Biochemist: This site mixes leucines and methionines with lysines and glutamates, so a binder has to cover greasy surface without leaving charges stranded. What are we working with?

Structural biologist: The target is a DUF937 domain-containing protein from Alphaproteobacteria, and the binder is a nanobody. All structures and effects here are computed rather than measured, with each effect coming from a comparison of predicted interfaces.

Biochemist: The target sequence is MSFNVQELLTKVGGADFLKTLGDKVGLEAERAQSLAADLLAHAKESGGDIMGSAQIIAEKTGLPLEQVQGVAAGLSTSLGAKAAELTGAAQTFVGDMLGKLKDTPLSGMVASLDKDGDGNPVNELTDMAKNALGGLFGSKK

The starting nanobody, numbered sequentially along its chain, is QVQLQESGGGLVQAGGSLRLSCAASGNPSSFYLMGWYRQAPGKEREFVAAITYSGSTNYADSVKGRFTISRDNAKNTVYLQMNSLKPEDTAVYYCASGFGFYWGQGTQVTVSS

The predicted pose of the binder on its target:
């Protein structure tokens, strides 16, 4: 059974999430949306290799690799937090993608961000950015 | 590409303190989520702490209350203040960029009993 990229984009929070992610990495909202779709589409065809997809898409678009990686990281973080809400091919894809990220620093940081229990580390990341003074993650600071 | 340079490691007695620094350079988008990991001899690298650009933090349970991560965005530098150090904290400490997918080279911290 297959899934489409729009299903995953909706799960991460759609245009509002992608606008917020774009702001964090220095991209306009429309560019962040098209980039996110391209990244997931390419990673879908490469067995979840979103880091390799970021390299290829940065080369194709001329965007700085670090901006494309930032979008890839934000997508991976949100999908990782929401993996239990996915089923079938979408869940398998997210599992494969996270498996390919296990040797990166993002993997451990994502696990720690999910600790406060809403299952959405991108929302927690967004909340942390908006409310730096002791929000959901910062209860101990 | 992000470049990360750790400093501040060394030998310290149990109960003592050290402050690690990590100077970062490269595209600013890679600095949104920064953190520290550590790897003791013969063990897997483990998460220690992370901080966002706006200053929100998270910690491994083993270091809560003893370690504090902070950042100075004007200097692109992330710090790890380590207090009440224990021999179990002995490790190579790595600065890391979550959004840059990049590890620093590491700095040794040795805590003697």
């Amino acid at each position: 059974m297959s899934f489409n990229v729009q299903e995953l984009l909706t799960k991460v929070g759609g245009a509002d999430f992608l606008k917020t992610l774009g702001d964090k990495v220095g991209l306009e909202a429309e560019r962040a949306q098209s980039l996110a779709a391209d990244l997931l589409a390419h990673a879908k065809e490469s067995g979840g290799d979103i880091m390799g997809s970021a390299q290829i898409i940065a080369e194709k678009t001329g965007l700085p690799l670090e901006q494309v990686q930032g979008v890839a990281a934000g997508l991976s973080t949100s999908l990782g937090a929401k993996a239990a809400e996915l089923t079938g091919a979408a869940q398998t894809f997210v599992g494969d993608m996270l498996g390919k990220l296990k040797d990166t620093p993002l993997s451990g940081m994502v696990a720690s961000l999910d600790k406060d229990g809403d299952g959405n580390p991108v929302n927690e990341l967004t909340d942390m950015a908006k409310n730096a003074l002791g929000g959901l993650f910062g209860s101990k600071k | 590409q992000v470049q990360l340079q750790e400093s501040g490691g060394g030998l310290v007695q149990a109960g003592g303190s050290l402050r690690l620094s990590c100077a970062a350079s490269g595209n600013p988008s890679s600095f949104y989520l920064m953190g520290w990991y550590r790897q003791a001899p013969g063990k897997e690298r483990e998460f220690v702490a992370a901080i966002t650009y706006s200053g929100s933090t998270n910690y491994a349970d083993s270091v809560k209350g003893r370690f504090t991560i902070s950042r100075d965005n004007a200097k692109n530098t992330v710090y790890l203040q380590m207090n009440s150090l224990k021999p179990e904290d002995t490790a190579v400490y790595y600065c890391a960029s979550g959004f840059g997918f990049y590890w620093g080279q590491g700095t040794q911290v040795t805590v003697s009993s």

How does S30G/F31L/T52Y/T57A do?

Structural biologist: It gives a large predicted loss. Of these CDR1 and CDR2 residues, only Thr52 has a steady contact beforehand, with the target's Met128. The mutant has no reliable pose, and the old contacts don't explain why.

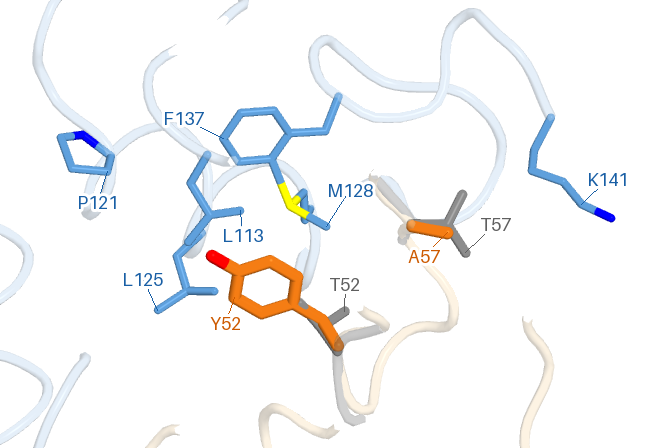
T52Y/T57A near the target's Leu113, Leu125 and Met128, with old side chains gray, new ones orange and target residues blue. Only one of the repeated predictions is pictured each time, with dashes for its possible hydrogen bonds; some don't hold up in repeat predictions, and the text doesn't count them.

Biochemist: And G35I/S54Y/A96L/S97I?

Structural biologist: Another large predicted loss, with no dependable placement. In the starting design, CDR3's Ala96 rests on the target's Pro105, Ser97 grazes it, and CDR1's Gly35 grazes the target's Met109. Ser54 has no steady partner. All four grow, so crowding is plausible.

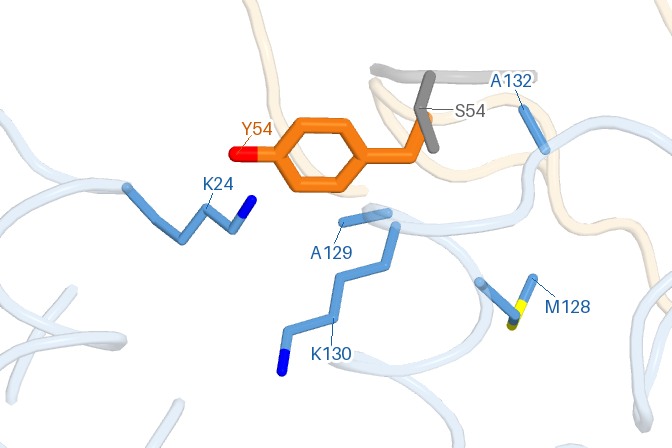
S54Y near the target's Lys24, Met128 and Ala132.

Biochemist: What about G100N/Y102K in CDR3?

Structural biologist: That is a predicted gain, and it becomes the running best. Gly100 only brushes the target's Gln69, whereas Asn100 hydrogen-bonds to it through both backbone and side chain. Amides pair well because each can donate and accept. Position 102 skims the target's Pro105 either way, so Asn100 is the likelier contributor, though the two aren't separated.

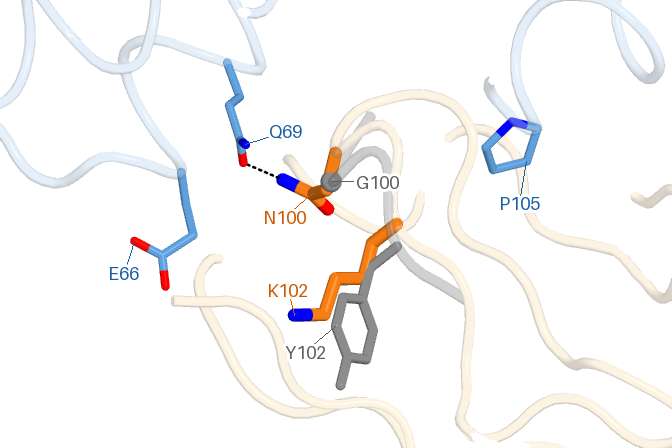
G100N/Y102K with the target's Glu66, Gln69 and Pro105.

Biochemist: What does Y32L/F101L do on that background?

Structural biologist: The predicted loss is large. In the running best, CDR1's Tyr32 lies against the target's Ala132, and CDR3's Phe101 nestles among the target's Met51, Gln69, Ala72, Ala73, Leu101, Thr104 and Leu106. No convincing pose survives. Leucine may fill that pocket less well than a flat ring, but Tyr32 changes too.

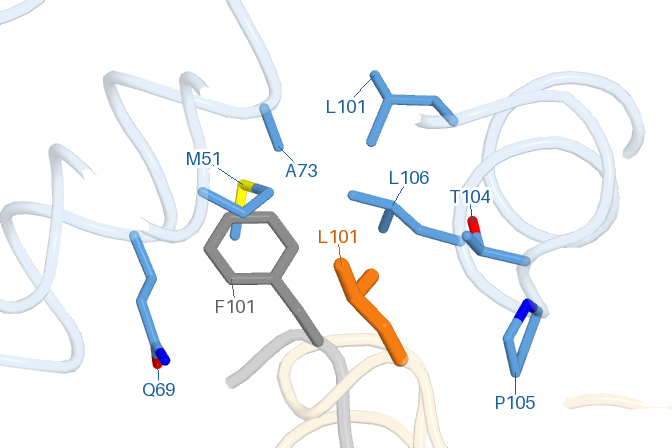
F101L among the target's Met51, Ala73, Leu101 and Leu106.

Biochemist: How about T52Y/Y53R in CDR2?

Structural biologist: The prediction is essentially unchanged, so the running best stays. Tyr52 trades threonine's faint contact with the target's Met128 for packing on Leu113. Arg53 grazes the target's Lys24, where Tyr53 has no steady partner, and the binder's Ser30 settles against the target's Glu66. These added contacts bring no clear benefit.

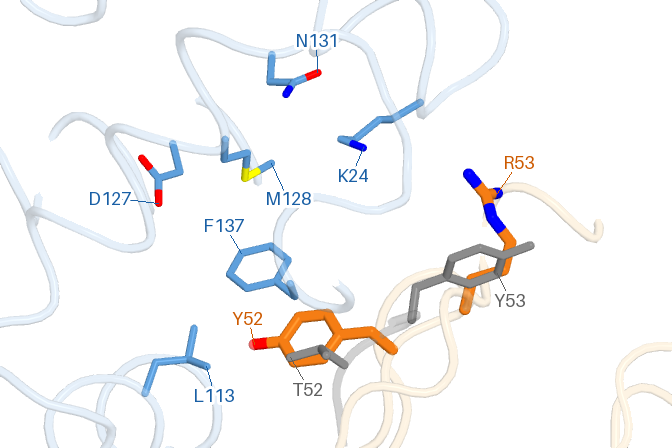
T52Y/Y53R near the target's Lys24, Leu113 and Met128.

Biochemist: And S30F/Y53F/G98S/F101Y?

Structural biologist: A large predicted loss, leaving the pose uncertain. Ser30 originally just reaches the target's Glu66, and Tyr53 has no steady contact. CDR3's Gly98 lies by the target's Pro105, Leu106 and Met109, where a side chain may not fit. Tyr101 would also bring a hydroxyl into a mostly nonpolar pocket.

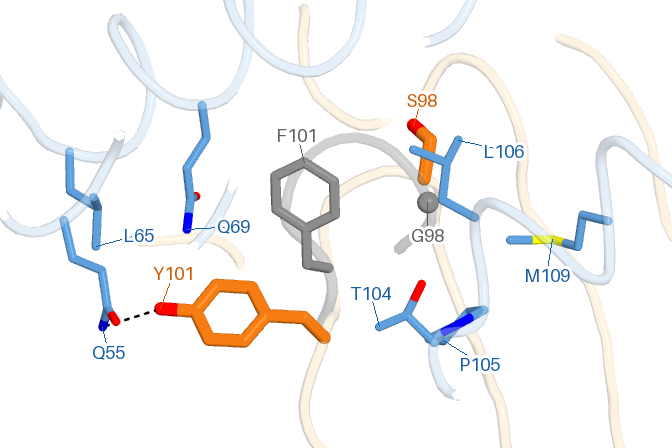
G98S/F101Y near the target's Gln69, Pro105, Leu106 and Met109.

Biochemist: What happens with L33N/N100G?

Structural biologist: It suffers a large predicted loss and cannot be placed reliably. CDR1's Leu33 covers the target's Met109 and Met128, poor partners for a polar amide. Gly100 gives up the side-chain bond to the target's Gln69. Since the starting design docks with Gly100, I suspect L33N more.

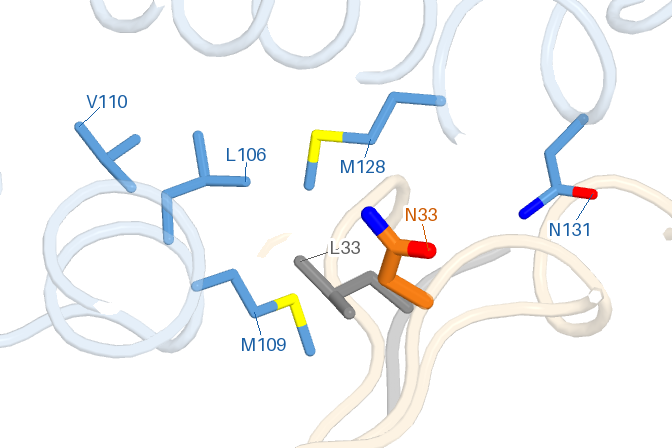
L33N near the target's Leu106, Met109 and Met128.

Biochemist: Suppose it is L33V/S56R/N58Y/F101S.

Structural biologist: Again the predicted loss is large, with no clear binding mode. Valine shortens Leu33's reach toward those methionines, and serine would leave Phe101's pocket largely empty. In CDR2, Ser56 has no steady partner and Asn58 only skims the target's Ser112 and Leu113, so lost hydrophobic packing seems the simpler explanation.

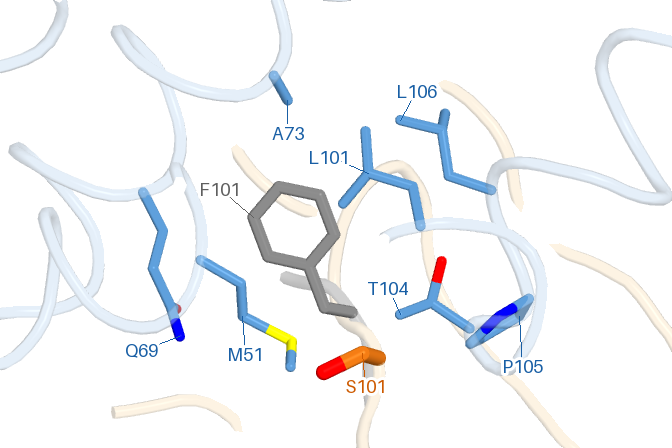
F101S among the target's Met51, Ala73, Leu101 and Leu106.

Biochemist: Where does G26K/S56Y/S97P/F101Y land?

Structural biologist: At a large predicted loss, without a settled pose. The binder's Gly26 and Ser56 have no steady contacts to lose. Proline could distort CDR3 where Ser97 passes the target's Pro105, and the extra hydroxyl at 101 is again a suspect.

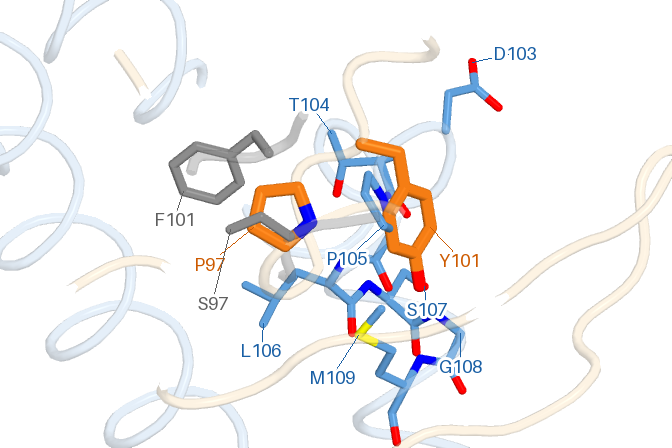
S97P/F101Y near the target's Thr104, Pro105 and Leu106.

Biochemist: And S29A/G98L/F99V/N100A?

Structural biologist: This mutant also takes a large predicted loss. Beforehand, CDR1's Ser29 leans on the target's Val25, and CDR3's Phe99 on the target's Ala73 and Leu106. The mutations shrink Phe99, remove Asn100's amide and add bulk at Gly98. Any of these might explain why no trustworthy pose emerges.

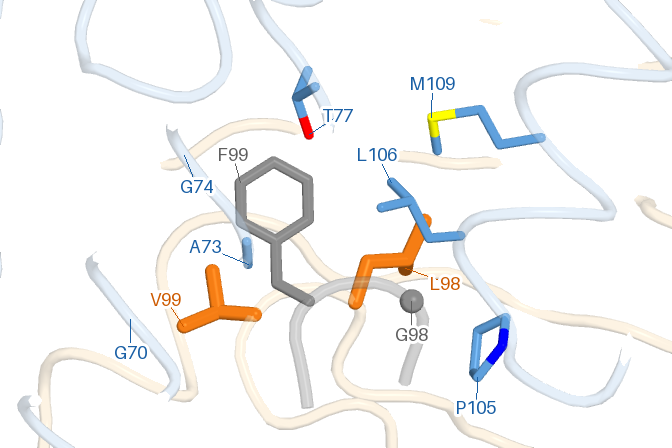
G98L/F99V near the target's Ala73, Pro105, Leu106 and Met109.

Biochemist: What comes of S54A/K102W?

Structural biologist: A predicted loss, though a milder one. CDR2's Ser54 hydrogen-bonds to the target's Asn131, while alanine, lacking the hydroxyl, keeps no steady contact. Trp102 skims the target's Pro105 just as lysine does. The binder's Asn27 gains a bond to the target's Val25 backbone, apparently too little to compensate.

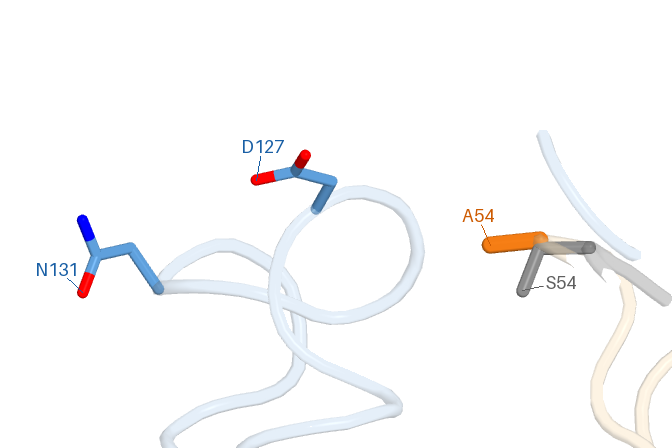
S54A beside the target's Asp127 and Asn131.

Biochemist: How does T52Y/Y53R/T57S/Y59W fare?

Structural biologist: It delivers a predicted gain and takes over as the running best. The pose shifts. Tyr52 replaces a faint Met128 contact with packing on the target's Leu113 and Glu124, plus hydrogen bonds to Asn123 and the Glu124 backbone, using both ring and hydroxyl. Arg53 now bonds to the target's Lys24 backbone. The binder's Tyr32 and Ser54 gain bonds to Glu124 and its Val2 meets the target's Glu66, while its Leu33 leaves Met128.

Ser57 gains only light contacts, and Trp59 merely grazes the target's Ser112, giving up Tyr59's backbone bond to the target's Lys115. Yet T52Y/Y53R alone is neutral, so T57S, Y59W or both matter, perhaps by favoring the shifted pose.

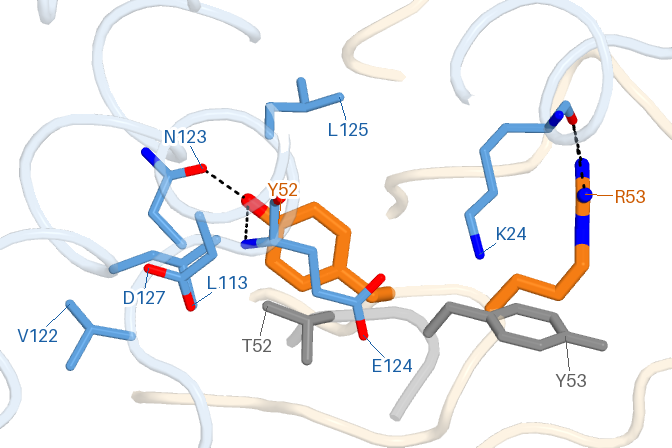
T52Y/Y53R with the target's Lys24, Leu113, Asn123 and Glu124.

Biochemist: From there, what about Y32S/N58L/G98N/F99Y?

Structural biologist: A large predicted loss follows, and the placement becomes unreliable. Serine lacks the ring with which Tyr32 packs on the target's Lys24 and Leu125 and reaches Glu124. Leucine cannot replace Asn58's bond to the target's Ser112 backbone. Gly98 grows, and Phe99 gains a hydroxyl beside the target's nonpolar Val25, Ala73 and Leu125. The blame can't be divided.

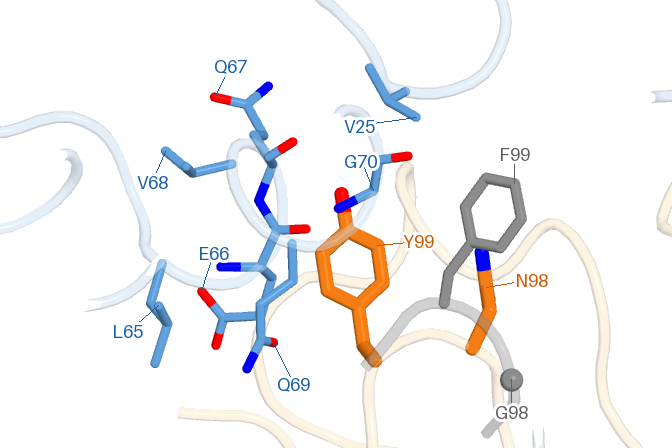
G98N/F99Y near the target's Val25, Gln69 and Gly70.

Biochemist: And G35N/S54A/W59E/F99L?

Structural biologist: Here too the predicted loss is large, with no firm pose. Ala54 cannot keep serine's bond to the target's Glu124, and Leu99 may cover the hydrophobic patch less fully than phenylalanine. Asn35 and Glu59 replace residues that only brush the target's Met109 and Ser112, respectively.

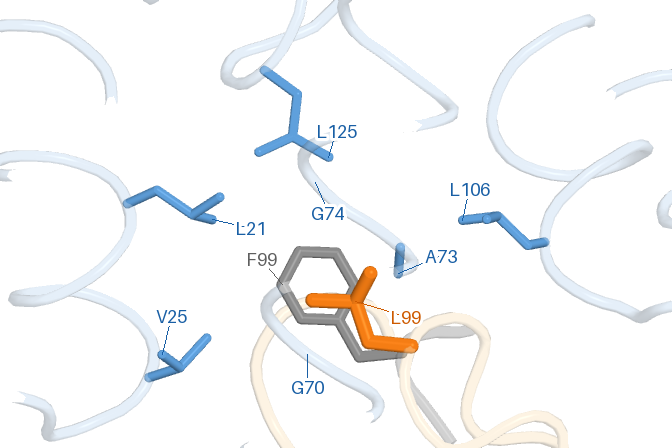
F99L among the target's Val25, Gly70, Ala73 and Leu125.

Biochemist: What does W59L/G98V give?

Structural biologist: A large predicted loss, with the pose unresolved. Trp59 makes little contact, though it might support CDR2's shape. Gly98 sits by the target's Ala73, Leu106 and Met109, and every substitution there accompanies a large loss. That suggests a need for space or glycine's backbone freedom, although it never changes alone.

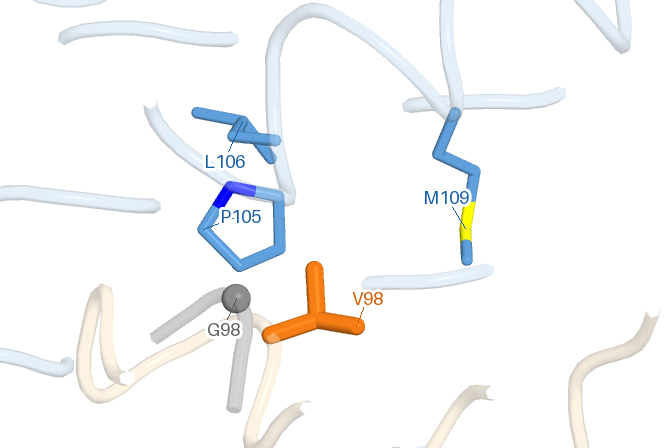
G98V beside the target's Pro105, Leu106 and Met109.

Biochemist: Which design comes out best overall?

Structural biologist: The one carrying T52Y/Y53R/T57S/Y59W/G100N/Y102K. It shows a large predicted gain over the start, with moderate confidence in the interface. Its sequence is QVQLQESGGGLVQAGGSLRLSCAASGNPSSFYLMGWYRQAPGKEREFVAAIYRSGSSNWADSVKGRFTISRDNAKNTVYLQMNSLKPEDTAVYYCASGFNFKWGQGTQVTVSS

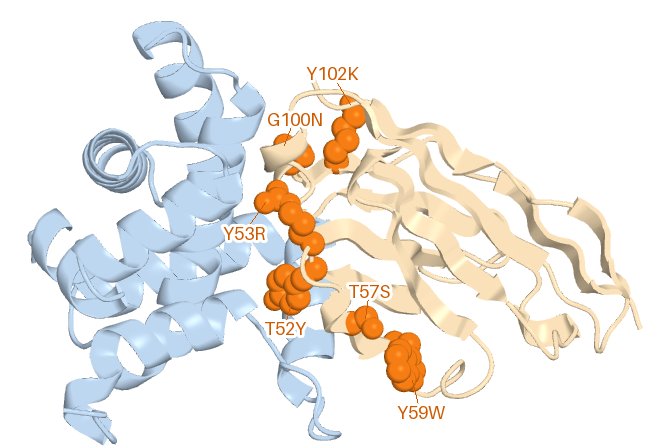
The final complex, with the target pale blue, the binder pale orange and side chains that differ from the start as orange spheres.

Biochemist: So what does this target want from a binder?

Structural biologist: The predictions favor a hydrophobic core with hydrogen bonds around it. On the binder, that means phenylalanine at 101 for the pocket by the target's Met51 and Leu106, and at 99 for the target's Val25 and Ala73. Leu33 and the framework's Tyr37, Phe47 and Trp103 cover the target's Pro105 and Met109 surface.

Around that core, they favor an amide at 100 for the target's Gln69, another at 58 for the Ser112 backbone, and Tyr32, Tyr52 and Ser54 around the target's Glu124. Tyr52 and Arg53 pay off only alongside the Ser57 and Trp59 pair.

They disfavor shrinking the core residues or making them more polar, removing Ser54's hydroxyl, and adding bulk at 35 or 96 to 98. Because the mutations always come in groups, these preferences for individual positions remain inferences.